Antibody Fv variants against a bacterial 2Fe-2S ferredoxin-type domain-containing protein

Target sequence: MAVLHVTDRDGRNHTLEGAEGWRVMEILRDHGVGVEGICGGACDCATCHVIVAPDWAGRLHPAREDELLKLDELPAIEATSRLSCQILWEEALDGLTLTLAEVN

Starting Fv, numbered sequentially along each chain (H: marks heavy-chain residues, L: marks light-chain residues, and target residues have no prefix): VH: QVQLVQSGAEVKKPGASVKVSCKAFGYKRRNYYIHWVRQAPGQGLEWVGWIDTKNGDTNYAQKFQGRVTMTRDTSISTAYMELSRLRSDDTAVYYCARQLIVDYPLMIWGQGTMVTVSS VL: DIQMTQSPSSVSASVGDRVTIACRASESVIYFLNWYQQRPGKAPQLLIYAADYLRSGVPSRFSGSGSGTDFTLTINSLQPEDFATYYCQQYYDYPFTFGGGTKLEIK

Computed backbone of the complex, before any changes:
């Protein structure tokens, strides 16, 4: 069973079951974690902003230019920032660890 | 439009120092890396180092350790590279380039600053 | 330090030709590999990042391939504006390092 580890904006830890082919944003939304924003998955909002644990950052597919441009607009980006709408869940990501970023 | 604008060309004598500036336009955020890359006339590209504009941390290539100092002034969105004890083989165009944080490519380059060191 | 070896150092070609440029890393850089184009007197311009991700606005005749240690830039149907110097660059580990460059000249 492949799981996603998430620290939400309140500092609470969640272990969420992933669904193959789902965007990480969709997994979060399905479990009610990080629900205060609207993101359509087209890199057009800040609510998908997550901070990936350092030991996982290099194991994800590279961010596409649209994601990079959106991250570039965010005021509180961190070294391992990604948009969760751009991370597709797969079994190989079992144990993926991330923190929800603050929303401005 | 996002861009980096560098200070003008410098002519220096051996033993002097030079300070090149790199001002960012079109950005509101303050946490990105500014890299410095140089290119001697007719030659390839050489990485000098980076500065993290969030906290001022730096990383210098070993070749420049002890001679280079990178700083920033976040109030005017400007990064600086100072190179001391100049030699004739420091003659090069010095580019600044902006990296979004970690594992992202250098996407925006400044226009370059020619530094000429002549004896 | 990760050494980047680029070949050929120069290539002479005609408009319409297909050109390939090779880049080899001394150790694996996974996919953390950029390709730059530099016209005389200008700053380098990023064409491709992450080995094969084409930047917006870069013509589709440019493509990248490879992973690990061996990478290729391909230009299909060469155009007059493509005559420039091309550099590969790894961004896997510091210090960032560049290939020696490939000068593409009109035949």

All structures and outcomes here were computed, so the comparisons reflect predictions rather than measured affinities.

1. The predicted affinity went up with H:p.Leu100Ile. In CDR-H3, the leucine had rested against the target's helical Leu71 and Asp72 and its loop residue Ile77, whereas isoleucine touched only Asp72. The contacts alone did not explain the gain, though a hydrophobic side chain branching nearer the backbone may have suited the loop's shape. This mutant became the parent sequence.

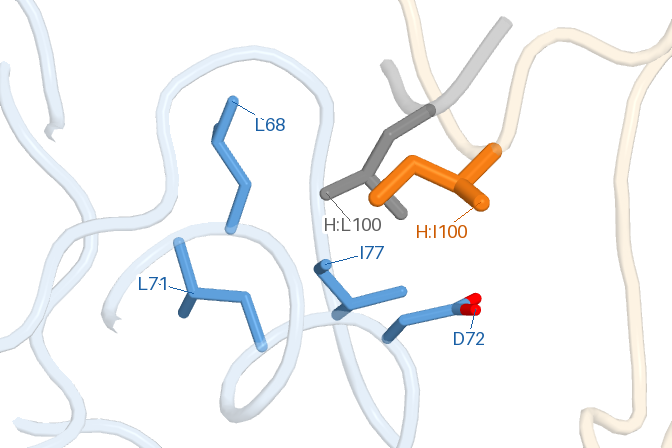
H:p.Leu100Ile with the old side chain in gray, the new one in orange, and target Leu68, Leu71, Asp72 and Ile77 in blue. In every panel, a dashed line is a polar contact in that particular model; the text counts only contacts that most of the models share.

2. Scoring L:p.Tyr49Leu suggested poorer binding to the target. This framework tyrosine had hydrogen-bonded to the backbone of Ala63 and Glu65 and leaned on Leu68. The mutant could not be placed reliably on the target, so its contacts were unknown, but leucine has neither the hydroxyl nor the reach of tyrosine, which probably mattered. The parent sequence was kept.

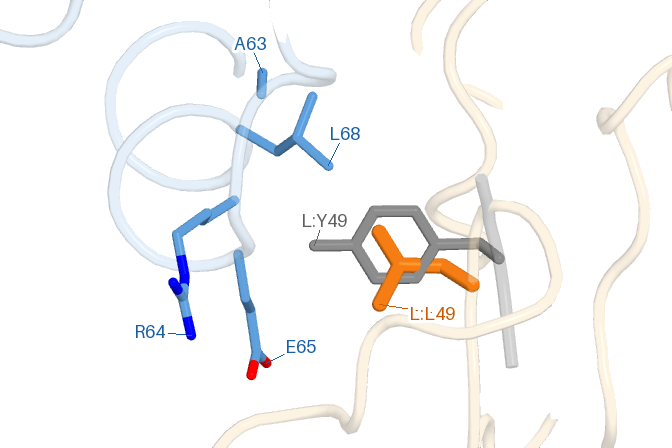
L:p.Tyr49Leu beside target Ala63, Arg64, Glu65 and Leu68.

3. Introduced together, H:p.Tyr33Phe and H:p.Tyr104Thr gave an improved predicted affinity. In CDR-H1, H:Tyr33 had made no consistent contact, while phenylalanine met Ala79. In CDR-H3, the smaller threonine preserved the tyrosine's contact with Leu68. Nearby, H:Ile101 traded Ile77 for Leu68 and Ser81, and H:Val102 gained a backbone-to-backbone hydrogen bond with Ala79, although L:Tyr49 lost Ala63 and Leu68. Removing bulk may have let CDR-H3 settle closer, but neither mutation could be credited alone. Both were carried forward.

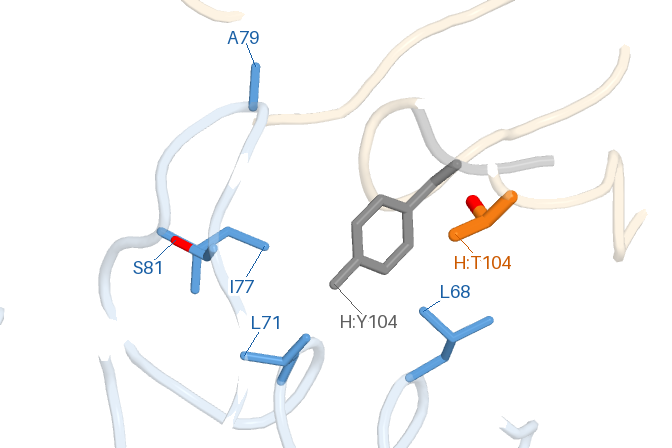
H:p.Tyr104Thr with target Leu68, Leu71, Ile77, Ala79 and Ser81.

4. For H:p.Asp103Pro with L:p.Ala50Leu, the predicted affinity went down. H:Asp103 in CDR-H3 had hydrogen-bonded to the Gly58 backbone, while proline merely grazed Pro62. In CDR-L2, leucine sat against Pro62 as alanine had. H:Asn31 and H:Ile100 picked up contacts, but H:Val102 lost Thr80 and L:Tyr31 lost His61. The missing bond, a stiffer loop or crowding at Pro62 could each have been responsible. Neither mutation was kept.

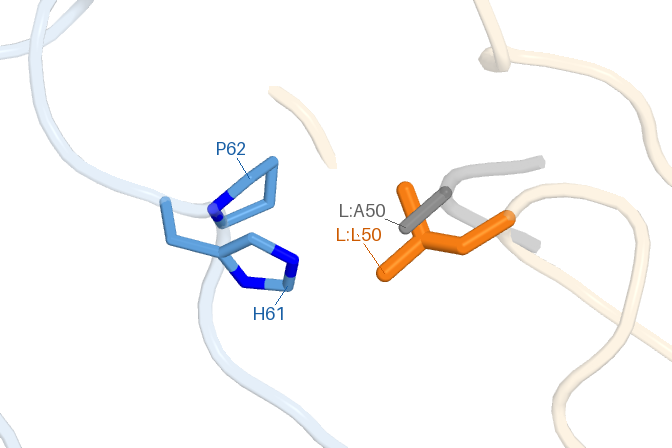
L:p.Ala50Leu next to target His61 and Pro62.

5. Scoring L:p.Phe32Tyr suggested essentially unchanged binding. The CDR-L1 phenylalanine had lain against Gly58, and tyrosine hydrogen-bonded to that residue's backbone instead. The new bond perhaps only repaid the cost of taking a hydroxyl out of water. The parent sequence retained phenylalanine.

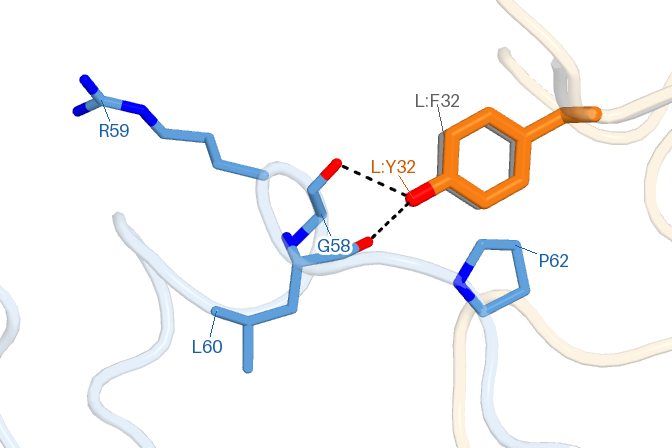
L:p.Phe32Tyr near target Gly58, Arg59, Leu60 and Pro62.

6. Introduced into CDR-H3, H:p.Arg98Lys left the modelled affinity about the same. Lysine maintained arginine's salt bridge to Asp72, suggesting that either positive side chain would serve. H:Arg30 gained contacts with Asp72 and Glu73, while H:Arg29 lost its Asp72 salt bridge and Ile77 contact, and H:Asp103 lost its bond to Gly58. The mutation was not carried forward.

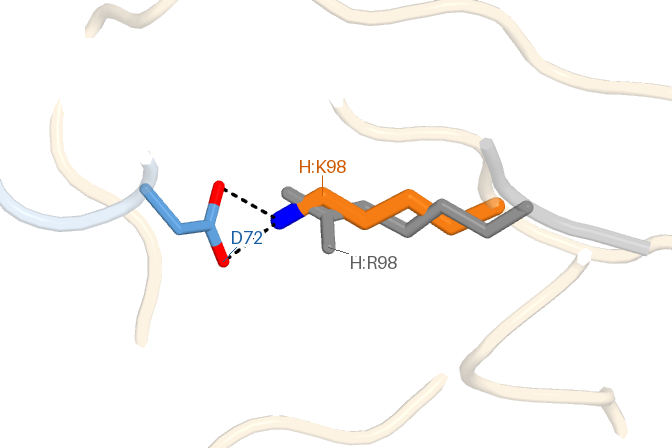
H:p.Arg98Lys and target Asp72.

7. The predicted affinity fell sharply with H:p.Ile100Asn. In the parent sequence, this CDR-H3 isoleucine lay across Leu68 and Asp72 on the target's helical surface. No dependable arrangement of the mutant complex emerged. Asparagine is similar in size but polar, so the likely problem was the loss of hydrophobic packing. Isoleucine stayed.

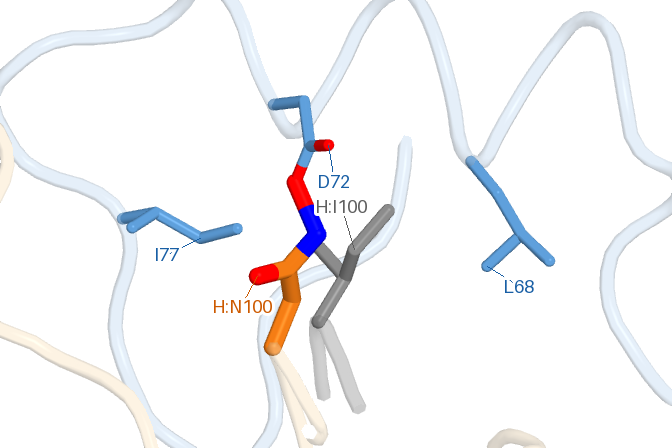
H:p.Ile100Asn with target Leu68, Asp72 and Ile77.

8. Scoring L:p.Tyr53Ile pointed to poorer predicted binding. Both side chains at this CDR-L2 position touched Arg64. Elsewhere, H:Asn31 gained a bond to the Ile77 backbone and L:Tyr31 lost His61. These shifts gave no clear explanation, although a purely aliphatic group may be a poorer partner for arginine than a polar aromatic ring. The mutation was dropped.

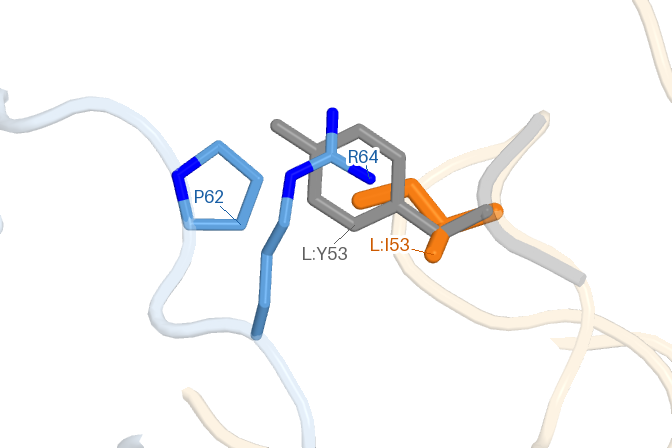
L:p.Tyr53Ile beside target Pro62 and Arg64.

9. Introduced together into CDR-H3, H:p.Ile101Gly and H:p.Met107Leu severely compromised the predicted affinity. H:Ile101 had nestled among Leu68, Ala79 and Ser81, and H:Met107 had touched Glu65. The mutant's position on the target was too uncertain to assign contacts. Glycine removes the side chain and loosens the backbone, making it a plausible cause, but its effect was not separated from the leucine's. The parent sequence stood.

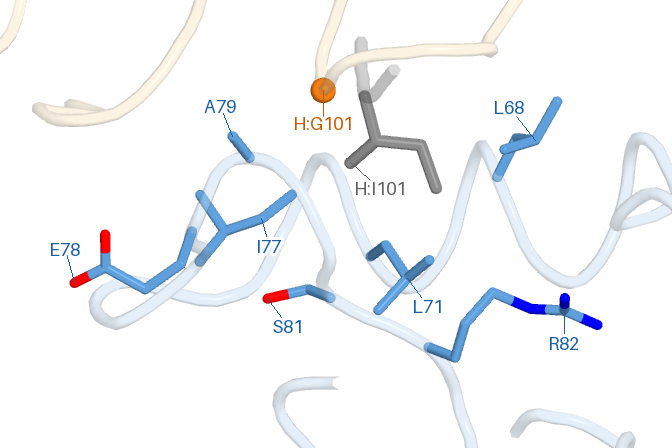
H:p.Ile101Gly among target residues including Leu68, Leu71, Ala79 and Ser81.

10. With H:p.Met107Asn and L:p.Tyr31Trp, the computed affinity went down. Asparagine in CDR-H3 gave up methionine's contact with Glu65 and found no lasting replacement. Tryptophan in CDR-L1 still covered His61 and Pro62 but lacked tyrosine's hydrogen bond to the Leu60 backbone. Either loss might have outweighed a new bond from H:Asn31 to the Ile77 backbone. Both mutations were discarded.

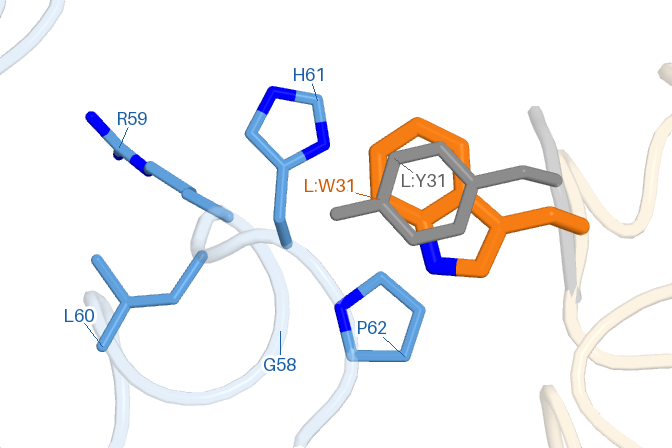
L:p.Tyr31Trp along the target stretch from Gly58 to Pro62.

11. Scoring H:p.Arg29Thr suggested better binding to the target. The CDR-H1 arginine had formed a salt bridge with Asp72 and touched Ile77. Threonine rested on both, and its backbone hydrogen-bonded to the backbones of Asp72 and Leu74. H:Lys28 also reached Glu73 and H:Asn31 bonded to the Ile77 backbone, while L:Tyr31 lost His61. A shorter side chain apparently allowed a main-chain approach worth more than the salt bridge. This became the new parent sequence.

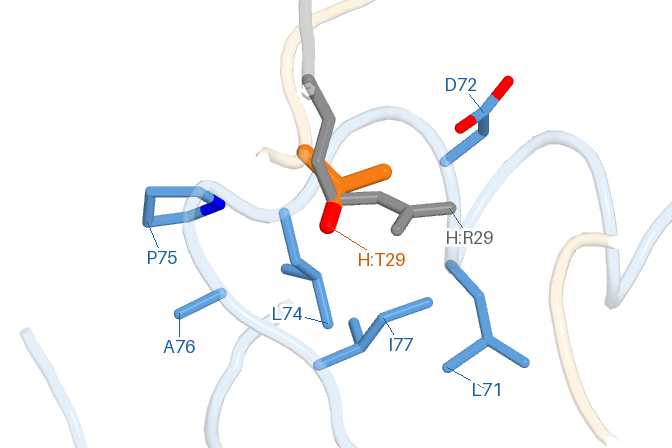
H:p.Arg29Thr with target residues including Asp72, Leu74, Pro75 and Ile77.

12. Introduced as a pair, H:p.Asn31Val and H:p.Ile101Asn gave a much weaker predicted affinity. Valine in CDR-H1 lost both the packing and the backbone hydrogen bond at Ile77. In CDR-H3, asparagine left Leu68, Leu71 and Ser81, touching Ile77 and Ala79 and bonding to the Glu78 and Ala79 backbones. H:Thr29 also slipped from Leu74 and Ile77 to Pro75, and H:Phe33 lost Ala79. The new polar bonds seemed a poor exchange for hydrophobic packing, though either mutation could have contributed. Neither was retained.

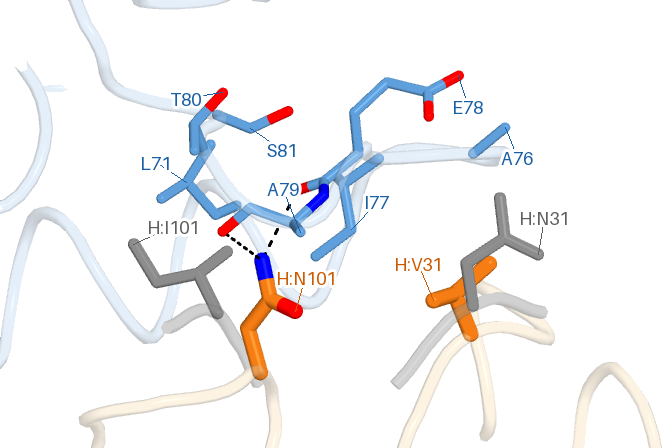
H:p.Ile101Asn and H:p.Asn31Val with target Leu71 and the stretch from Ala76 to Ser81.

13. The predicted affinity stayed about flat with L:p.Ser56Asp. The backbone hydrogen bond from this CDR-L2 position to Glu65 survived. Aspartate added packing against Glu65 but also brought negative charges together, and those effects may have cancelled. Serine remained in the parent sequence.

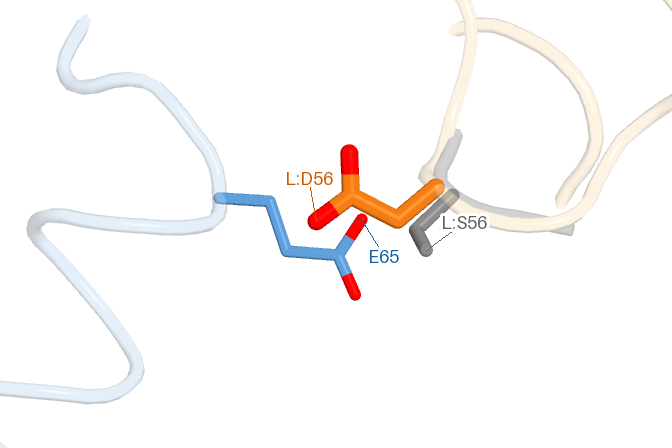
L:p.Ser56Asp next to target Glu65.

14. Scoring H:p.Ile100Asn again, now with H:Thr29 present, suggested far poorer binding. This time the contacts could be read: asparagine touched Leu68 and Asp72 as isoleucine had, and added hydrogen bonds to Asp72 and the Leu68 backbone. Burying an amide probably cost more than those bonds returned, a useful reminder that extra hydrogen bonds need not improve a design. The mutation was again left out.

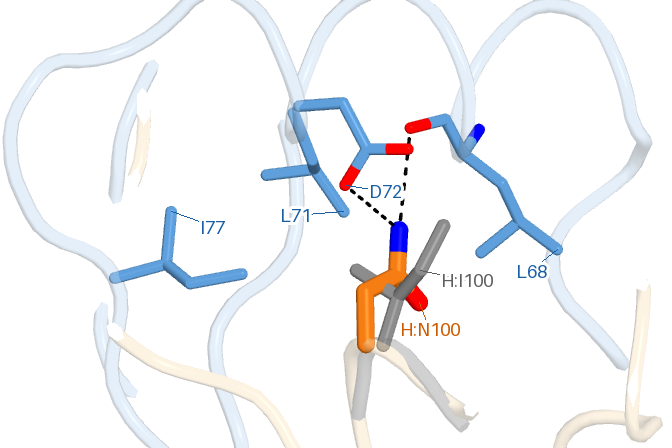
H:p.Ile100Asn against target Leu68, Leu71, Asp72 and Ile77.

15. Introduced side by side in CDR-H3, H:p.Asp103Glu and H:p.Thr104Asn compromised the expected affinity. Glutamate lost aspartate's bond to the Gly58 backbone and only brushed Ala57, Gly58 and Pro62. Asparagine kept threonine's contact with Leu68, which H:Met107 now also reached. The longer acid may have fitted poorly, or the amide may have been too polar a neighbor for Leu68. The parent sequence was unchanged.

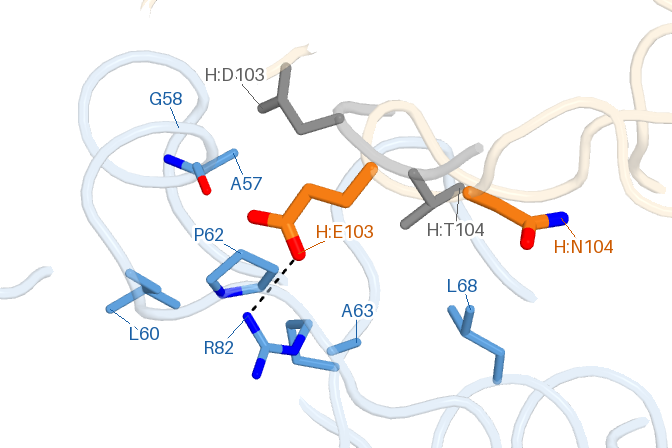
H:p.Asp103Glu and H:p.Thr104Asn with target residues including Ala57, Gly58, Pro62 and Leu68.

16. The predicted affinity rose with H:p.Asp52Tyr. The CDR-H2 aspartate had made no stable contact, whereas tyrosine lay against Ala79 and hydrogen-bonded to its backbone. The longer aromatic side chain presumably bridged a gap, offering nonpolar surface and a polar tip together. H:Thr29 lost its backbone bond to Leu74, but the mutation was carried forward on the net gain.

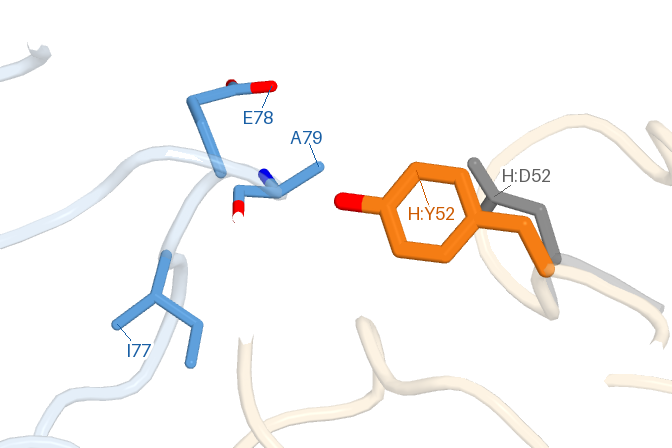
H:p.Asp52Tyr beside target Ile77, Glu78 and Ala79.

17. Scoring L:p.Tyr53Glu suggested roughly unchanged binding. Glutamate kept the CDR-L2 contact with Arg64 and added a salt bridge to it. L:Ser56 gained a hydrogen bond to Glu65, while L:Ala50 lost Pro62. Charge pairing may have made up for the missing ring in a way isoleucine could not. The parent sequence kept tyrosine.

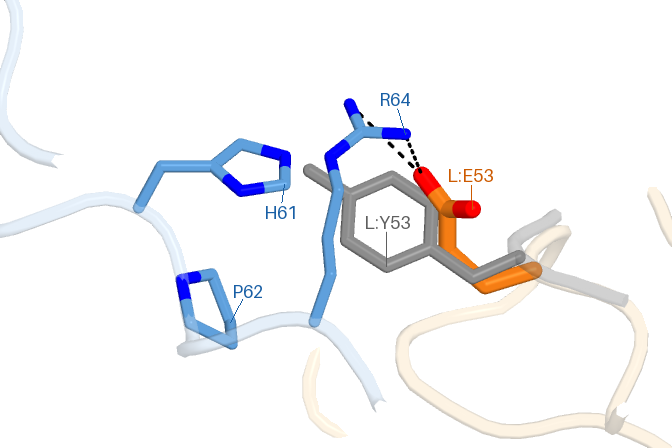
L:p.Tyr53Glu near target His61, Pro62 and Arg64.

The best design overall was mutant 16, which carried H:p.Arg29Thr, H:p.Tyr33Phe, H:p.Asp52Tyr, H:p.Leu100Ile and H:p.Tyr104Thr with an unchanged light chain. Its predicted binding was far better than that of the starting Fv, and its interface was modelled with confidence.

Final sequence: VH: QVQLVQSGAEVKKPGASVKVSCKAFGYKTRNYFIHWVRQAPGQGLEWVGWIYTKNGDTNYAQKFQGRVTMTRDTSISTAYMELSRLRSDDTAVYYCARQIIVDTPLMIWGQGTMVTVSS VL: DIQMTQSPSSVSASVGDRVTIACRASESVIYFLNWYQQRPGKAPQLLIYAADYLRSGVPSRFSGSGSGTDFTLTINSLQPEDFATYYCQQYYDYPFTFGGGTKLEIK

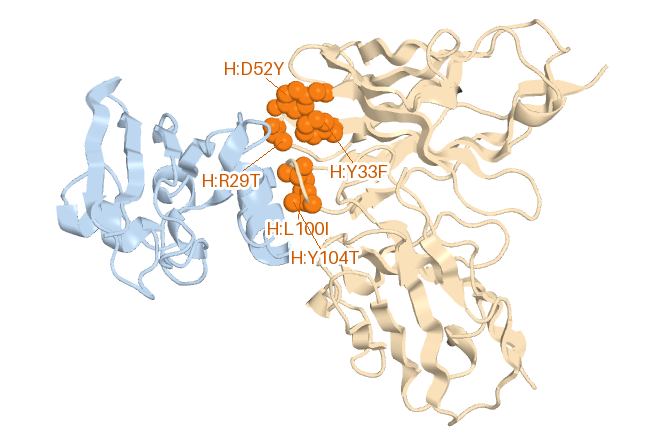
The whole final complex, with the target in pale blue, the binder in pale orange and the side chains that differ from the start as orange spheres.

For this target, the predictions favored a hydrophobic CDR-H3 center, with H:Ile100 against Leu68 and Asp72 and H:Ile101 among Leu68, Leu71, Ala79 and Ser81. Beside it, H:Val102 paired with the Ala79 backbone, and either arginine or lysine at H:98 matched Asp72. Along the target loop from Ile77 to Ala79, they preferred a short threonine at H:29 and a tyrosine at H:52, with H:Lys54 pairing with Glu78. H:Phe33 and H:Thr104 were favored as a pair. The case for retaining H:Asn31, H:Ile101, H:Asp103, H:Met107, L:Tyr31 and L:Ala50 likewise rested on double mutants.

On the light chain, the predictions favored tyrosine at L:49 for bonding to the target backbone, and tyrosine or glutamate at L:53 facing Arg64. They argued against the aliphatic replacements tried at those two positions and, most strongly, against designs that gave up the hydrophobic side chain at H:100 or H:101, even when new hydrogen bonds appeared in its place.